# Fitting a minibinder to a Roseobacteraceae polyketide cyclase family protein

The surface this binder covers combines hydrophobic side chains from helices and strands with a set of lysines and arginines. It belongs to a Roseobacteraceae protein of the polyketide cyclase / dehydrase and lipid transport family. All structures and binding outcomes here are computed predictions, not measurements.

Target sequence: MKFSTREDISAPIDSVWETVTDFRSFERRALRNGIEVTRKADDQAGLGAGWTLRFSFRGSQRTLETEVTGCEPPNNMEFSGHVGGLDTVFTVELVALSQSVTRVMISLEVKPATLPARIMIQTAKLAKGKLDKRFRTQVGKYIKQIASA

The binder has 94 residues and three helices.

Starting design: KKSLVEYSFDLIYYIIYYLLKDDDDDDLEEEEDEAILEQFDKIYDVGKKIFNNPNLTEAEAEEKAEKERDKLEEKLKEIEEEFEERRRRRRRRR

This is the structural model for those sequences.
Amino acid sequence: MKFSTREDISAPIDSVWETVTDFRSFERRALRNGIEVTRKADDQAGLGAGWTLRFSFRGSQRTLETEVTGCEPPNNMEFSGHVGGLDTVFTVELVALSQSVTRVMISLEVKPATLPARIMIQTAKLAKGKLDKRFRTQVGKYIKQIASA
Amino acid sequence: KKSLVEYSFDLIYYIIYYLLKDDDDDDLEEEEDEAILEQFDKIYDVGKKIFNNPNLTEAEAEEKAEKERDKLEEKLKEIEEEFEERRRRRRRRR
Repeated sequence: MKFSTREDISAPIDSVWETVTDFRSFERRALRNGIEVTRKADDQAGLGAGWTLRFSFRGSQRTLETEVTGCEPPNNMEFSGHVGGLDTVFTVELVALSQSVTRVMISLEVKPATLPARIMIQTAKLAKGKLDKRFRTQVGKYIKQIASA
Repeated sequence: KKSLVEYSFDLIYYIIYYLLKDDDDDDLEEEEDEAILEQFDKIYDVGKKIFNNPNLTEAEAEEKAEKERDKLEEKLKEIEEEFEERRRRRRRRR
């Protein structure tokens, strides 16, 4: 199951790259949402940076492991996530359309590794139209905020 | 297996819900989201019962889960129609 969005913003690619690789900002946002964040290696940026995310859902503590598995400055960042019966890939791609305009493409893919996970992803697909709209709306807001920084 | 069903569905919803939650949603959008999430909570609970039932083969569990998904699909269509009607009425009053 894959979600994606694209926005063209008025900012130079190197400025956009610096913003999207600001992992401290990501960590603060997660903490504000009640997610416990632990760095696997202190202050590592780029390839090999990783986090353990702990959160509560439906009365149980959950743990997600994630790490940067691809990093090609200033164009591409890839994060892999692993938890239970799910694998995720989160990708940020930047293309300079000019010195002052950057195309930002963000995607999230969620892959099942078990029969229950496959069934639940197939069930989530029944609302994919709503989820697609939400992904585009929320991620689009984030991308547009980069131009305002 | 019980944990795997929990992890799979919780994490899809938790990641998407937290990443996509929009504090700027209007009141009708928020109500629709909660109604949809309630239906996913129901299938989560039913799915746990199906896949943790030792008396079912894997094929039987998949068939029962698919039947429950079909019921969910009908309910999601009803929710979509209800909230579209409510949005049309709100626009007419303005």

Each round is compared with the reference, the best design so far, which at first is the starting design.

## 1. I16L + R69K

Binder Ile16, in helix 1, rests against target Phe3 and Leu131, while Arg69, in helix 3, meets target Thr123. The pair is predicted to impair binding and is dropped. The variant cannot be placed reliably on the target. Both mutations preserve chemical class, so shape may matter, but neither can be blamed individually.

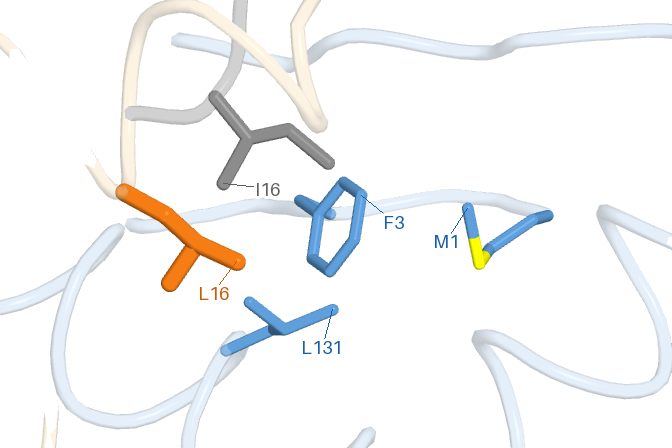
I16L overlaid on the reference pose, with the old side chain gray, the new one orange and target Met1, Phe3 and Leu131 blue. Here and below, any dashes link polar atoms that lie close in one sampled model; some don't hold up in repeat predictions, and the text doesn't count them.

## 2. E6D + D45L

Binder Glu6, in helix 1, only grazes target Ser60 and Arg62, and Asp45, in helix 2, has no persistent partner. Predicted binding is essentially unchanged, and the reference stays. Neither replacement holds a contact with the target, suggesting that both positions are peripheral.

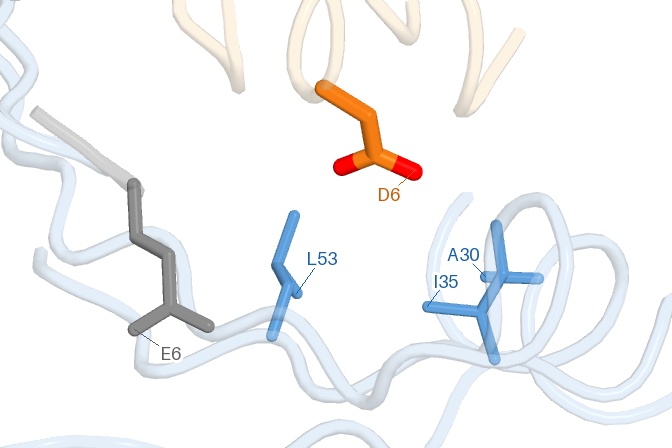
E6D, with the earlier binder overlaid on the new pose and target Ala30, Ile35 and Leu53 drawn.

## 3. Y18T + F40L

Binder Tyr18, in helix 1, lies against target Asn33 and hydrogen-bonds to its backbone. Binder Phe40, in helix 2, covers target Thr123 and Ala124. Together the mutations are predicted to impair binding, so both aromatics stay. No dependable pose emerges. Smaller side chains plausibly bury less surface, though either mutation could be responsible.

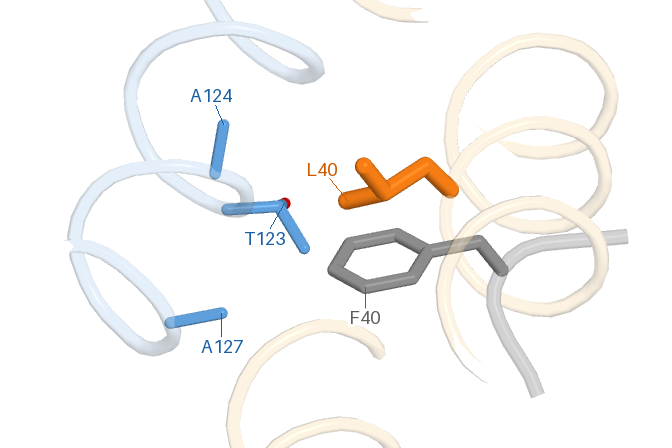
F40L with target Thr123, Ala124 and Ala127.

## 4. S8G + I12V

In binder helix 1, Ser8 touches target Ala117, and Ile12 sits against target Leu86 and Ile121. The prediction is about level with the reference, which is retained. The binder shifts, with Gly8 skimming target Leu86 and Val12 keeping the isoleucine's partners. Binder Asp22 gains a hydrogen bond to target Gln138 while binder Glu29 loses its salt bridge to target Arg134, changes that may offset each other.

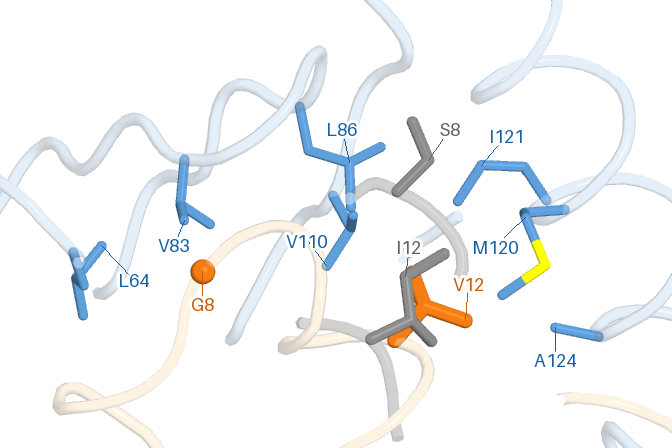
S8G and I12V amid target residues including Val83, Leu86, Met120 and Ile121.

## 5. D41P

Binder Asp41, in helix 2, forms a salt bridge with target Arg58. Proline here is predicted to impair binding and is discarded. There is no trustworthy pose to inspect, but proline removes the charge and tends to disrupt helices, and either effect could contribute.

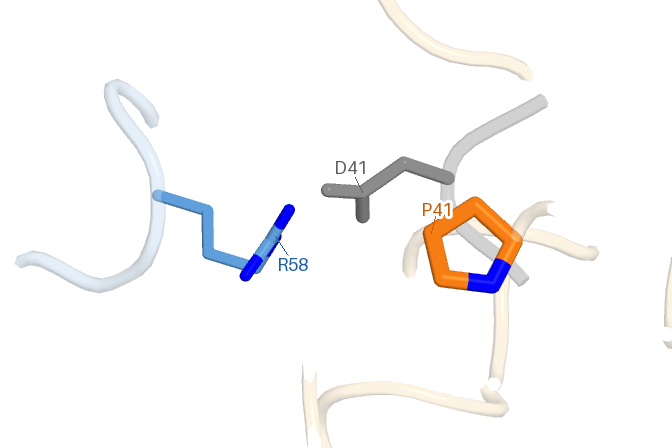
D41P with target Arg58.

## 6. D41Y

The same binder aspartate, the partner of target Arg58, now becomes tyrosine. This too is predicted to impair binding, again without a reliable pose, and Asp41 stays. Tyrosine is much easier for a helix to accommodate than proline, so the missing salt bridge is the simplest explanation for both results.

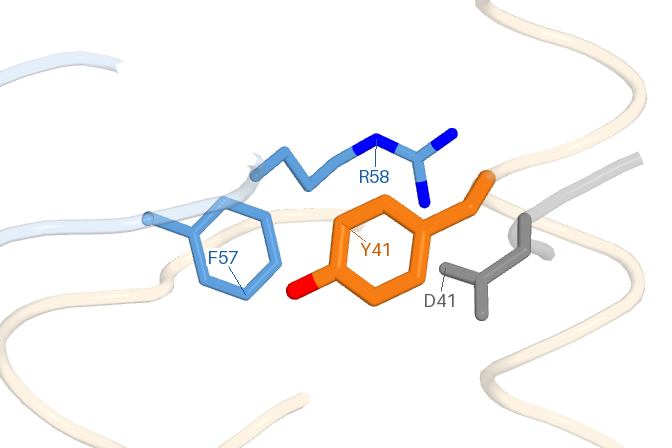
D41Y overlaid on the reference pose, with target Phe57 and Arg58.

## 7. Y7E + L72I

Binder Tyr7, in helix 1, lies on target Gly84, and Leu72, in helix 3, just reaches target Thr123. The combination is predicted to improve binding and becomes the reference.

Glu7 and Ile72 only brush those same partners, but the pose moves. Binder Ser8 gains hydrogen bonds to target Thr114 and the Gly85 backbone, and binder Phe9 meets target Pro116, while binder Glu29 loses its bridge to target Arg134. Removing the bulky ring may let helix 1 settle differently, although the contributions of the two mutations cannot be separated.

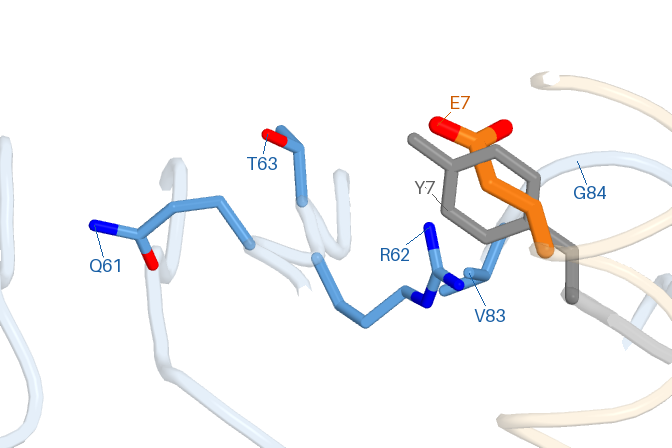
Y7E with target Gln61, Arg62, Thr63, Val83 and Gly84.

## 8. E29R + I72H

In the new reference, binder Glu29 of helix 2 forms salt bridges with target Lys130 and Lys133, and binder Ile72 lightly touches target Thr123. These mutations are predicted to impair binding severely, and neither is kept. The pose is unresolved. An arginine facing lysines would be repelled, which makes it a natural suspect, but the more polar histidine could also disturb the binder's own packing.

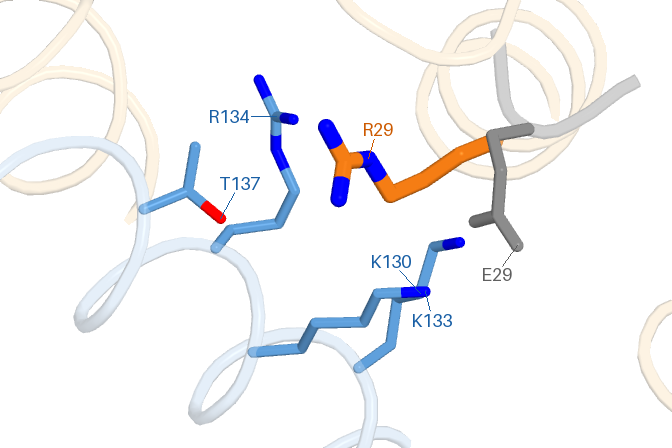
E29R overlaid on the reference pose, with target Lys130, Lys133, Arg134 and Thr137.

## 9. I43F

Binder Ile43, in helix 2, contacts target Met120 and Thr123. Phenylalanine is predicted to improve binding and is carried forward. The ring keeps those partners and extends to target Ile119, probably covering this largely nonpolar helical patch more fully. Binder Glu7 also picks up target Val83. The gain comes even though binder Ser8 loses its bond to target Thr114, and binder Asp22 its salt bridges to target Arg134 and Lys141.

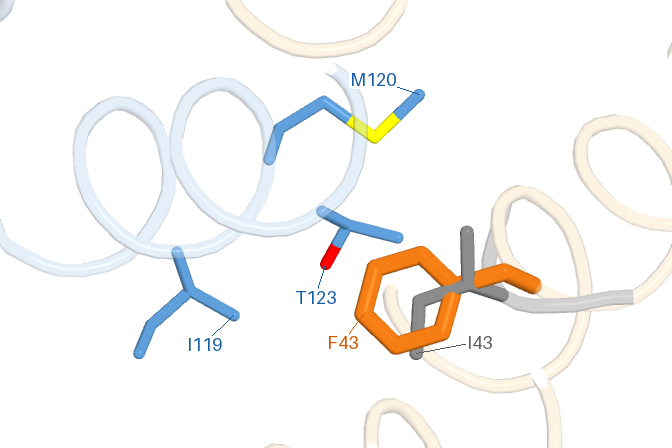
I43F with target Ile119, Met120 and Thr123.

## 10. L11S

Binder Leu11, in helix 1, nestles against target Val83 and Leu86. With serine, binding is predicted to improve, and the mutation joins the reference.

Ser11 still touches target Leu86 and now hydrogen-bonds to target Arg62 and the Gly84 backbone. Nearby, binder Lys2 bonds to target Ser60 and binder Leu4 reaches target Thr114, while binder Glu7 and Asp10 lose their packing against target Val83 and Arg62, respectively. This apparently greasy site seems to offer polar partners that a small hydroxyl can satisfy and leucine cannot.

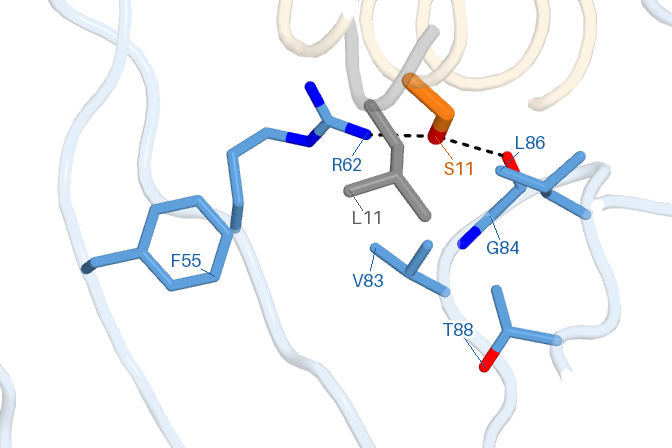
L11S with target Phe55, Arg62, Val83, Gly84, Leu86 and Thr88.

## 11. S8G

Binder Ser8 once more hydrogen-bonds to target Thr114 in this reference, and sits against target Pro116 and Ala117. Glycine is predicted to impair binding, so serine remains.

Gly8 makes a backbone-to-backbone hydrogen bond with target Ala117, and binder Ser11 and Ile12 gain packing, but binder Lys2 and Leu4 release target Ser60 and Thr114. Losing the hydroxyl and loosening the helix may both cost something. In round 4, where glycine is tolerated alongside I12V, the serine has no Thr114 bond to lose.

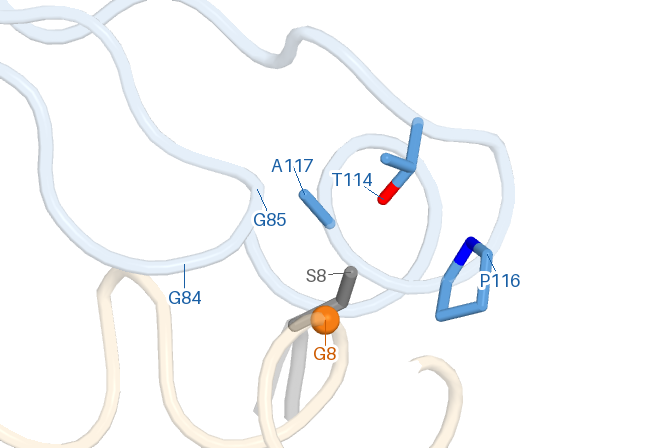
S8G with target Gly84, Gly85, Thr114, Pro116 and Ala117.

## 12. V5H

Early in helix 1, binder Val5 leans on target Pro116. Histidine is predicted to impair binding and is set aside. It still meets the proline, but hydrogen bonds disappear between binder Ser11 and target Arg62, and between the backbone of binder Tyr18 and Leu19 and target Gln138. The larger, more polar ring may disturb how the whole helix sits.

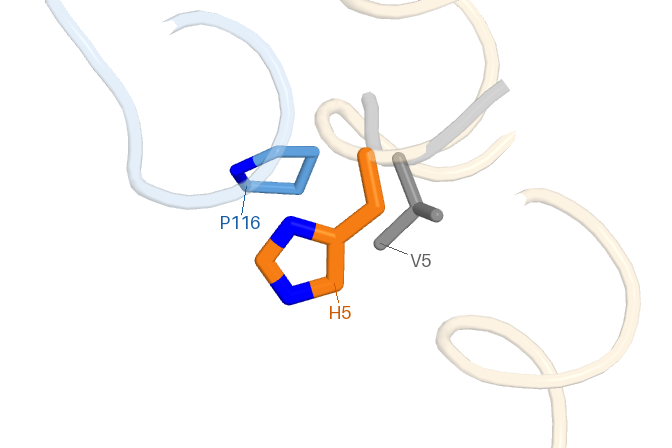
V5H with target Pro116.

## 13. S8G + Y14L

Binder Ser8, bonded to target Thr114, changes together with Tyr14, which lies in helix 1 against target Phe55 and Phe57. A large impairment of binding is predicted, and the reference stands.

Gly8 bonds through its backbone to that of target Gly84, and Leu14 retains the phenylalanine contacts. Among other changes, binder Ser11 loses its bond to target Arg62, and binder Tyr13 leaves target Met120. The penalty exceeds that of S8G alone, suggesting that Y14L adds a cost when glycine is present.

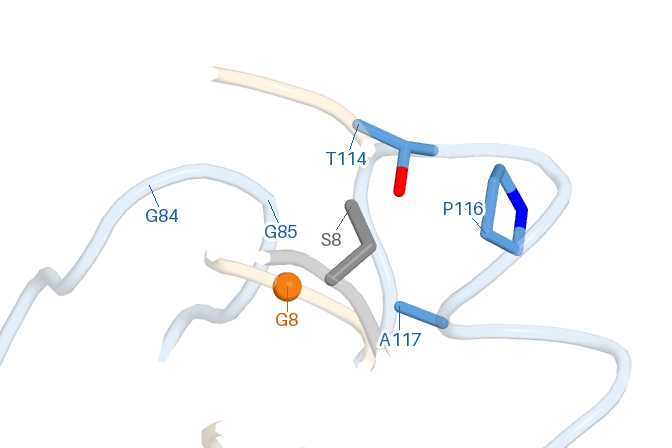
S8G in the double mutant, with target Gly84, Gly85, Thr114, Pro116 and Ala117.

## 14. I12V

Binder Ile12 now fits among target Leu86, Met120 and Ile121. Valine leaves predicted binding about the same and is not adopted. It keeps target Met120 and Ile121 and trades Leu86 for Ala117, while binder Ile15 gains target Val110. Modest repacking apparently makes up for the missing carbon, consistent with round 4.

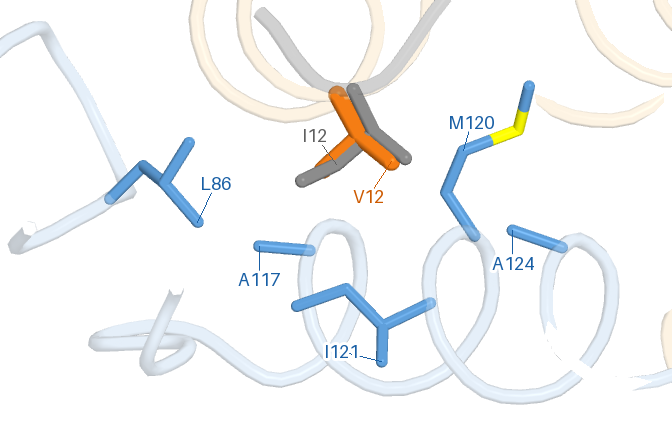
I12V with target Leu86, Ala117, Met120, Ile121 and Ala124.

## 15. Y14L

Binder Tyr14, against target Phe55 and Phe57, is now mutated alone. Little change in binding is predicted, and tyrosine is retained. Leucine contacts the same rings, so an aromatic seems unnecessary here. Target Arg62 gains packing from binder Asp10 and loses its hydrogen bond to binder Ser11. Losing that bond is therefore unlikely to explain rounds 12 and 13 by itself. The large penalty in round 13 appears to arise from the combination, for reasons the contacts leave unclear.

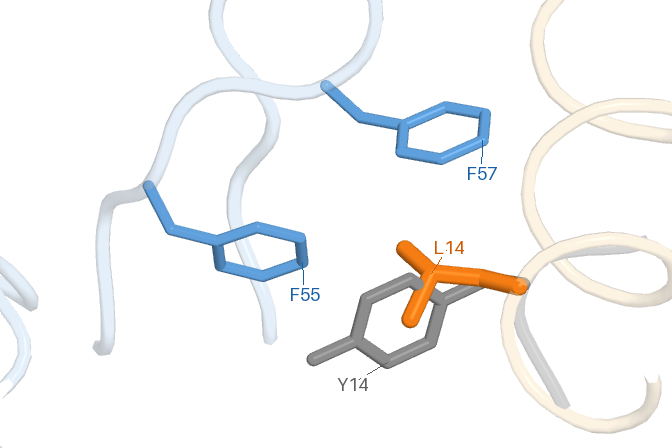
Y14L with target Phe55 and Phe57.

## What this target wants from a binder

The best design carries Y7E + L11S + I43F + L72I. It is predicted to bind far better than the starting design, with a confidently modelled interface.

Final design: KKSLVEESFDSIYYIIYYLLKDDDDDDLEEEEDEAILEQFDKFYDVGKKIFNNPNLTEAEAEEKAEKERDKIEEKLKEIEEEFEERRRRRRRRR

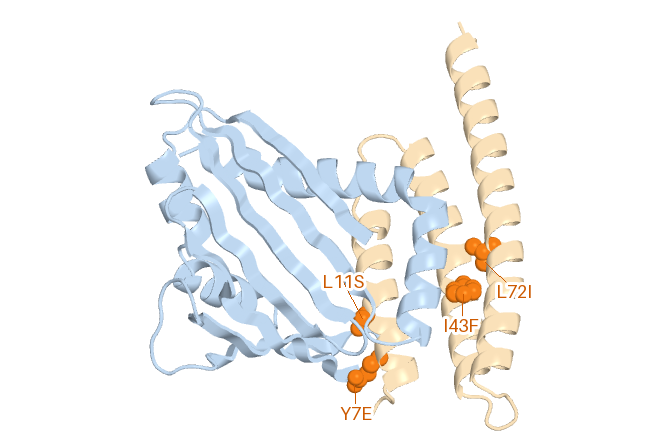
The final complex, with the target pale blue, the binder pale orange and the mutated side chains as orange spheres.

Binder helix 1 carries much of the interface. The predictions favor small hydroxyl side chains at binder positions 8 and 11, facing target Thr114, Arg62 and Gly84, and valine over histidine at position 5. Hydrophobic packing has some latitude: isoleucine or valine serves at binder position 12, and tyrosine or leucine at 14 when Ser8 is present.

In binder helix 2, the predictions favor phenylalanine at 43, over target Ile119, Met120 and Thr123, and aspartate at 41, opposite target Arg58. Binder Glu29, Glu32 and Asp33 complement the basic patch of target Lys130, Lys133 and Arg134, though only Glu29 is tested, and only in a pair. The case for keeping binder Ile16, Tyr18, Phe40 and Arg69 likewise rests on paired mutations.

The predictions argue against removing the acid at binder position 41, probably against a positive charge at 29, and against glycine at 8 once that serine engages target Thr114, especially together with Y14L.